A binder for this site on a thermonuclease family protein from a Gammaproteobacteria bacterium faces a mixed chemical problem. The surface is made of strands and loops, with aromatic and aliphatic side chains lying among charged ones and exposed backbone groups. Covering the greasy parts means accommodating their polar neighbours too.

Target: MCTVAGHLPGRVVRVLDGDRIVIDQRGVQTQVALAGIDAPELNQPWGQTAAAELYRTLGGAFVVVETATGNRNGVYGRIVFESRDIALDLLRLGLAWSTEPRDPGDARPHPYNVAEESARAARRGLWSDPTPIPPWEWRRHGPDAAD

Starting binder, a 69-residue minibinder: SRELYRKIVRDIEGVFLEPLLPLLLQAADLLNKYEKSGKPGDFKALVAKYRELMAAVEAEEARQAAANQ

The predicted pose of the binder on its target:
């Protein structure tokens, strides 16, 4: 069973949007994207709200990021803070989309998919919009896609 | 003391040994709790967990050194 290969302790010094932060570790800054979710872009409905919630929870906190293989912009990771999975909390609030695979025959769906379904059923956050546009769709047709 | 607090933060930032992740998470939780509360009891709990973590680091480093010989 493949698990996160490492971890990165550091202080949250900036929140970039609803699913990305910057941590500082002894003067070295690393951009971290929350693995398994995709939050609305800052110029997208609910984007500022998601960023504000992430800042409210993690701003200035010391965290241990459970890292996965990173890309050229930083690392993907999971953050547990005060015994709570932060990505899971955002999903429950309707402030992010799960990017975990969905298998219709799976008797035990990923907890992130369950959390998203809970937010949908309660019409929380972005799910109060009857036709929400996912961030990956927004990126294709938004201002940044033209340039 | 302020010196001990700063040493704890710097030492915790340097723990990269994956078998120690559960202890590291516990130390991080207590660090954040002390930083929020400022209470001497929370600092004592942090120091106790920090010492447990550093002892585990030393043990793991010794185990890895012995395996390389």
């Amino acid at each position: 069973m493949c698990t996160v290969a490492g971890h990165l302790p550091g202080r949250v010094v900036r929140v970039l949007d609803g699913d990305r932060i910057v941590i500082d570790q002894r003067g070295v800054q690393t951009q971290v994207a929350l693995a398994g979710i995709d939050a609305p872009e800052l110029n997208q409905p609910w984007g500022q709200t998601a960023a504000a919630e992430l800042y409210r929870t993690l701003g200035g906190a010391f965290v241990v990021v459970e890292t996965a293989t990173g890309n050229r912009n930083g690392v993907y990771g999971r953050i547990v803070f005060e015994s709570r999975d932060i990505a899971l909390d955002l999903l429950r609030l309707g402030l992010a989309w799960s990017t975990e695979p969905r298998d219709p025959g799976d008797a035990r769906p990923h907890p992130y998919n369950v959390a998203e379904e809970s937010a949908r059923a309660a019409r929380r956050g972005l799910w109060s919009d009857p036709t929400p546009i996912p961030p990956w769709e927004w990126r294709r047709h938004g201002p940044d896609a033209a340039d | 003391s302020r010196e001990l607090y700063r040493k704890i933060v710097r030492d915790i930032e340097g723990v990269f040994l994956e078998p120690l992740l559960p202890l590291l998470l516990q130390a991080a939780d207590l660090l954040n709790k002390y930083e929020k509360s400022g209470k001497p009891g929370d600092f004592k709990a942090l120091v106790a967990k920090y010492r447990e973590l550093m002892a585990a680091v030393e043990a793991e480093e010794a185990r890895q050194a012995a395996a390389n010989q």

The binder meets the target with its first two helices and the loop between them. Each mutant is compared with the template, the best design so far. All structures and binding effects here are computed, not measured in a laboratory.

## Glutamine at 32

How does N32Q change binding to the target?

Result: It sharply erodes predicted binding. The binder's Asn32, in helix 2, hydrogen bonds to the backbone of target Phe62 and rests against Phe62 and Phe81. The mutant has no reliable binding pose. Glutamine keeps the amide but adds a carbon, so reach probably matters.

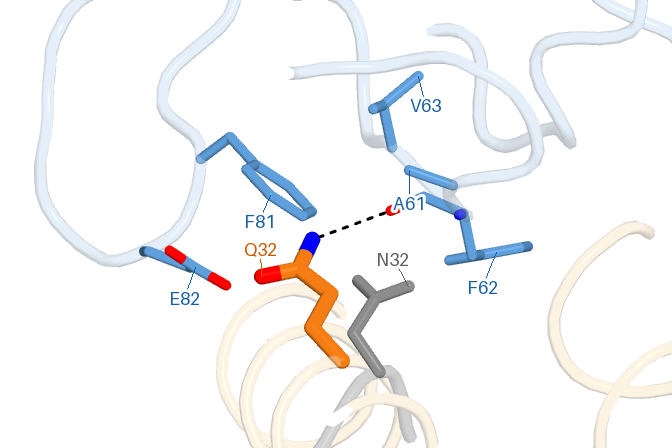
N32Q near target Phe62 and Phe81, with the old side chain gray, the new one orange and target residues blue. Throughout, dashed lines are the polar contacts of just the one model drawn; only those that persist from model to model count as bonds in the text.

## Serines at 14 and 28

Is binding worse or better with G14S+A28S?

Result: Worse, by prediction. Binder position 14, in helix 1, only grazes target Arg26 either way. In helix 2, Ser28 keeps alanine's contact with target Phe62 and adds a hydrogen bond to its backbone. Burying a hydroxyl may cost more than that bond repays, but either change could be responsible.

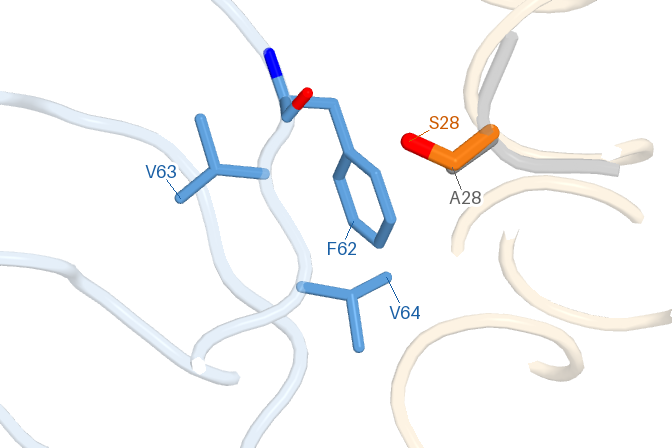
A28S beside target Phe62, Val63 and Val64.

## Positions 13 and 16

Would E13F+F16A be preferred over the template?

Result: No, the template is predicted to bind far better. In helix 1, Phe13 keeps glutamate's backbone hydrogen bond to target Gln25 and its Phe62 contact, while trading Arg26 for Pro9 and Gly10. In the binder's loop, Phe16 lies against target Pro9 and Gln25, whereas Ala16 merely brushes His7. The two effects cannot be separated.

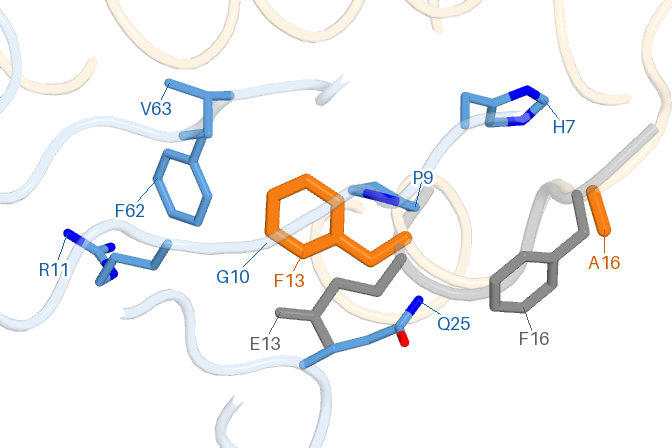
E13F+F16A near target His7, Pro9, Gly10, Gln25 and Phe62.

## Aspartate at 39

What does K39D do to binding?

Result: It leaves predicted binding about as it is. Neither residue makes lasting contact with the target from this binder loop, which probably explains why reversing the charge matters so little.

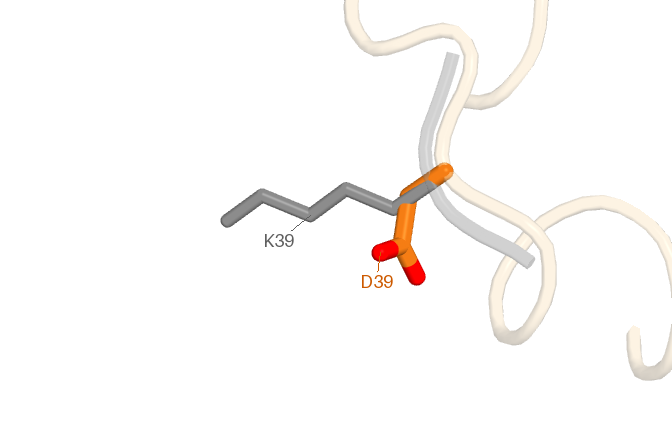
K39D, with no target residue close enough to be drawn.

## Lysine at 24

Does L24K make binding worse or better?

Result: Far worse, in the prediction. The binder's Leu24, in helix 2, nestles against target His7 and Val64, and with lysine no dependable pose emerges. A charged group is probably hard to accommodate where a hydrocarbon covers valine.

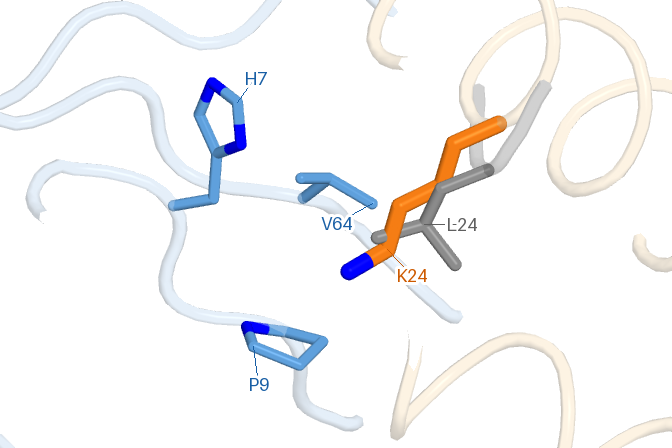
L24K facing target His7, Pro9 and Val64.

## Glutamine at 29

Is D29Q preferable to the template?

Result: No, neither is predicted to bind better. The binder's Asp29, in helix 2, only skims target Glu82, and Gln29 has no persistent contact. Removing a negative charge near that glutamate brings no evident gain.

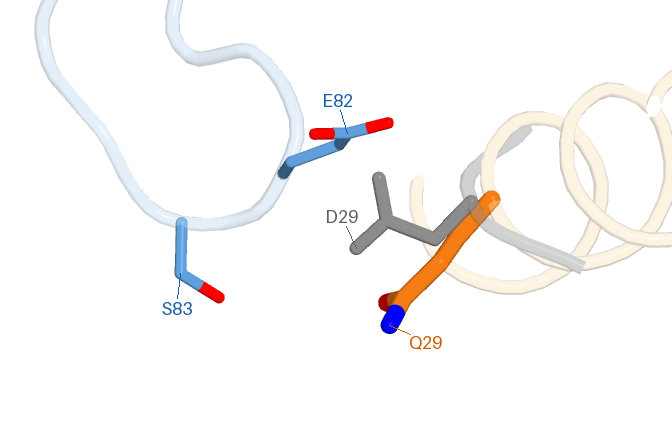
D29Q near target Glu82 and Ser83.

## Leucine at 32

How does N32L affect binding?

Result: It greatly weakens predicted binding, leaving no trustworthy pose. Leucine is close to asparagine in size and might suit the target's Phe62 and Phe81, but its side chain cannot hydrogen bond to the Phe62 backbone. That polar link seems to matter.

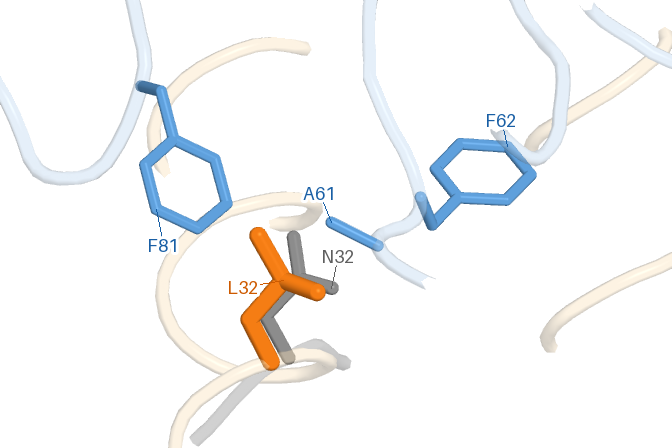
N32L beside target Ala61, Phe62 and Phe81.

## Methionine at 32

Is binding worse or better with N32M?

Result: Much worse, as modelled, and again the pose is uncertain. Flexible methionine does not make up for the binder's Asn32. Together, the three substitutions suggest that reaching the target's Phe62 backbone takes both an amide and the right length.

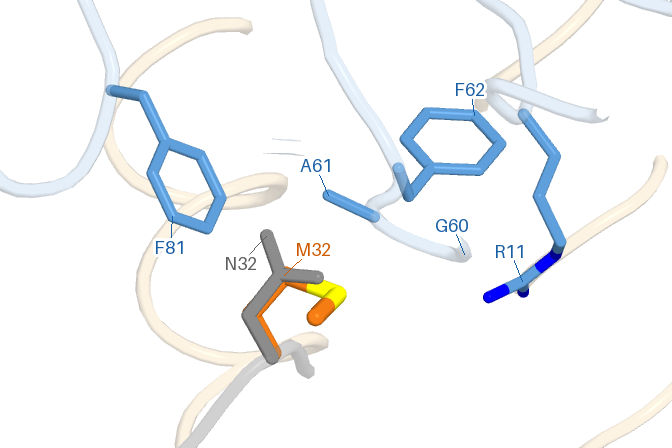
N32M among target Ala61, Phe62 and Phe81.

## Arginine at 13

Would E13R be chosen over the template?

Result: No, the template's predicted binding is far stronger. The binder's Glu13 lies against target Arg26 and Phe62 and hydrogen bonds through its backbone to Gln25. With arginine, the binder has no convincing placement. A long, positive side chain may be repelled by Arg26, or simply crowd the site.

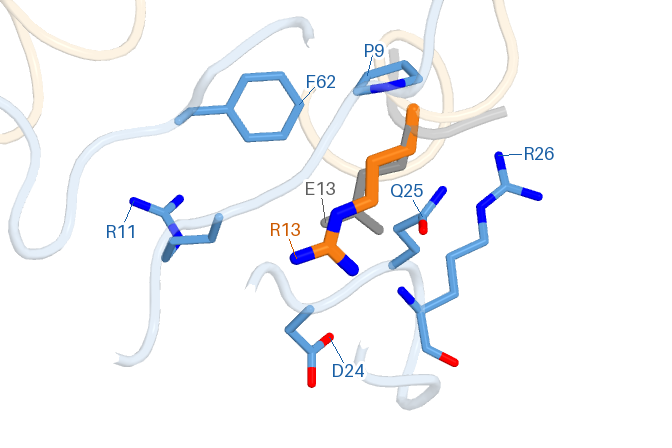
E13R near target Asp24, Gln25, Arg26 and Phe62.

## Positions 17 and 35

How does L17F+E35H change binding?

Result: It erodes predicted binding severely. Binder loop position 17 just grazes target His7 before and after. In helix 2, Glu35 forms a salt bridge with target Arg11, while His35 holds no lasting contact. Losing that charge pair is a plausible cause, though the bulkier Phe17 may contribute.

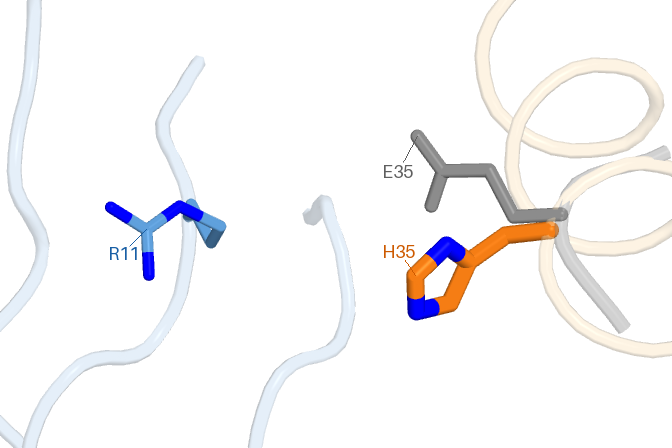
E35H opposite target Arg11.

## Positions 24 and 35

Does binding get worse or better with L24S+E35Y?

Result: Far worse, by prediction, with no credible pose. Serine is small and polar where the binder's Leu24 covers target His7 and Val64, and tyrosine lacks the charge that pairs Glu35 with target Arg11. Either loss, or both, could explain it.

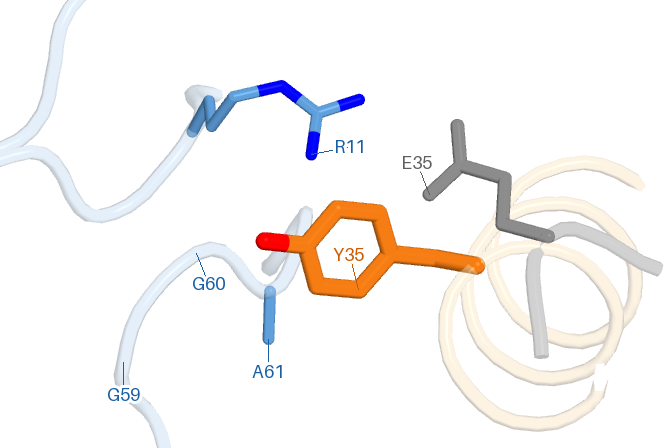
E35Y near target Arg11, Gly59, Gly60 and Ala61.

## Arginine at 29

Would D29R be favored over the template?

Result: No, predicted binding is about level. Where aspartate scarcely reaches target Glu82, the binder's Arg29 hydrogen bonds to Ser83, and binder Arg10 also settles against target Arg26. A hydrogen bond at the rim competes with water, which may be why it adds so little.

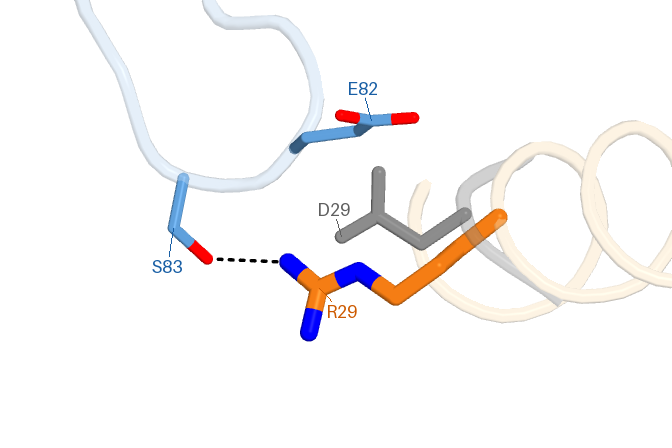
D29R beside target Glu82 and Ser83.

## Positions 29 and 35

What does D29S+E35K do to binding?

Result: It weakens predicted binding. The binder's Ser29 makes no steady contact, and Lys35 swaps the salt bridge with target Arg11 for a hydrogen bond to the Gly60 backbone. The pose shifts: binder Gly14 replaces Arg10 in hydrogen bonding to target Arg26, and Asn32 meets target Ala61. Since position 29 tolerates other changes, the charge reversal at 35 is the likelier cause, though it is not tested alone.

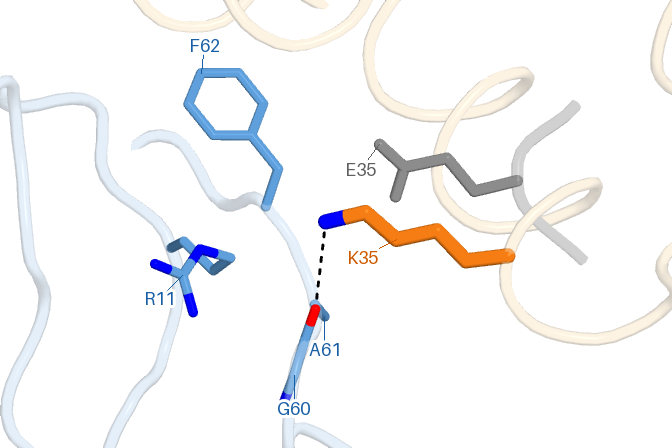
E35K near target Arg11, Gly60, Ala61 and Phe62.

## Isoleucine at 17

Is binding worse or better with L17I?

Result: Neither; the prediction is essentially unchanged. Both residues only brush target His7 from the binder's loop, so moving the side chain's branch probably alters little at the interface.

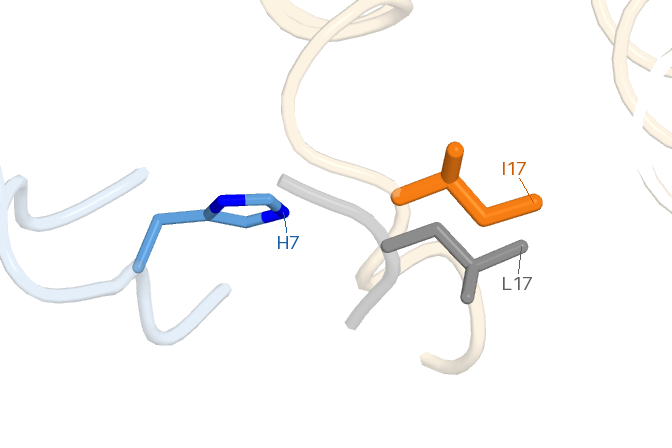
L17I near target His7.

## Alanine at 20

Would L20A be preferred over the template?

Result: Yes, it is predicted to bind better, and it becomes the new template. Neither leucine nor alanine at this spot in the binder's helix 2 stays in touch with the target, so the contacts do not explain the gain.

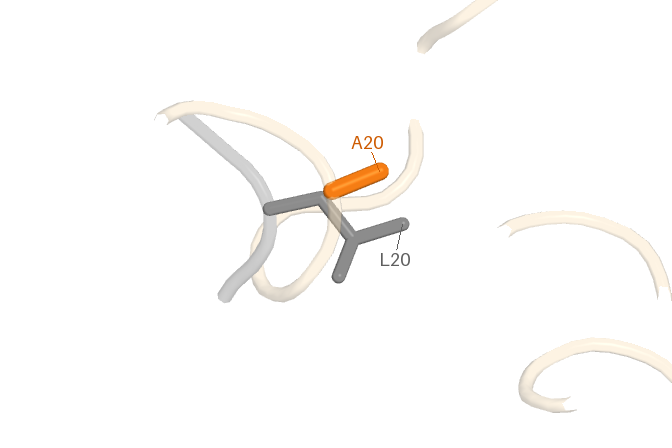
L20A, with no target residue near enough to be shown.

## Positions 12 and 25

How does I12M+L25Y change binding?

Result: It boosts predicted binding, and both changes join L20A in the template. In helix 1, Met12 leans on target Phe62 as isoleucine does. In helix 2, Tyr25 keeps leucine's contact with target Val64 and also lies against Glu66, hydrogen bonding to it. Binder Val9 gains contact with Phe62, while binder Phe16 leaves target Pro9 and Gln25. A ring tipped with a hydroxyl plausibly suits a valine beside a glutamate, but the credit belongs to the pair of changes.

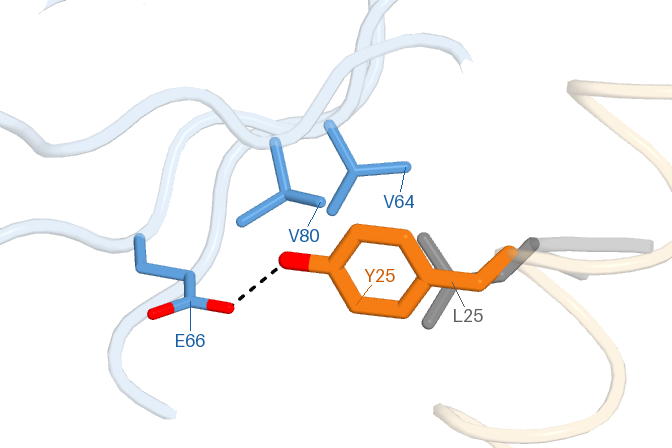
L25Y beside target Val64, Glu66 and Val80.

## Serine at 13

Is binding worse or better with E13S?

Result: Neither; predicted binding is about the same, so the template stays. The binder's Ser13 keeps the backbone hydrogen bond and contact with target Gln25, but gives up glutamate's Phe62 contact and its packing and hydrogen bond with Arg26. Binder Phe16 regains target Pro9, while binder Val9 loses Phe62 and Val15 loses its hydrogen bond to His7. Removing a negative charge close to target Asp24 may offset the losses.

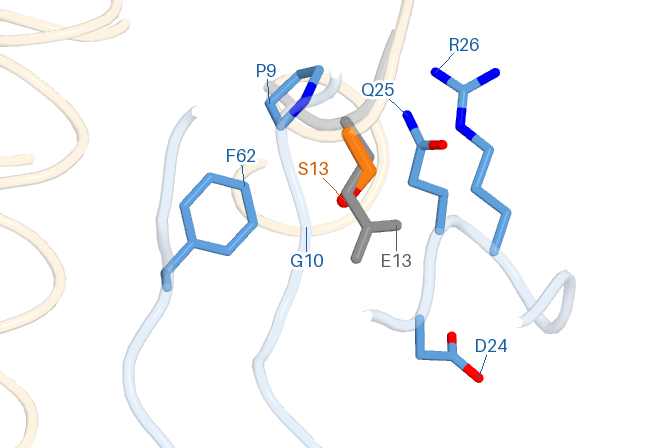
E13S near target Asp24, Gln25, Arg26 and Phe62.

## What this target wants

The best design carries I12M+L20A+L25Y. It is predicted to bind far better than the starting binder, with a confidently modelled interface.

Final binder: SRELYRKIVRDMEGVFLEPALPLLYQAADLLNKYEKSGKPGDFKALVAKYRELMAAVEAEEARQAAANQ

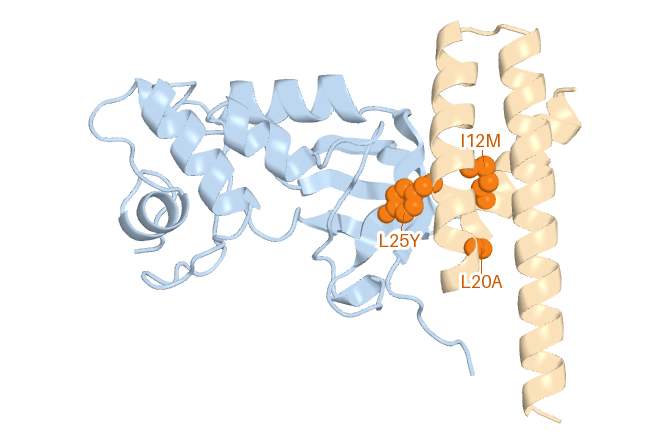
The final complex, with the target pale blue, the binder pale orange and side chains that differ from the start as orange spheres.

The predictions favor nonpolar cover for the target's strands. Binder Val9, Met12, Ala28 and Leu31 gather around target Phe62, Leu21 meets His7, and Leu24 covers Pro9 and Val64. Tyr25, favored together with Met12, spans target Val64 and Glu66. Away from the contacts, alanine is preferred to leucine at binder position 20.

They also favor well-placed polar partners, above all the short amide of binder Asn32 at the target's Phe62 backbone. Binder Glu35 pairs with target Arg11 and Lys36 with Glu82, although the first is never changed alone and the second is untested. The backbones of binder Arg10, Glu13 and Val15 hydrogen bond to target Arg26, Gln25 and His7, respectively.

On the binder, the predictions argue against longer or nonpolar replacements for Asn32, lysine at 24 and arginine at 13, where glutamate or serine serves. Less certainly, they discourage removing the negative charge at 35. Positions 29 and 39 tolerate charge reversal, and 17 accepts isoleucine, with no predicted gain.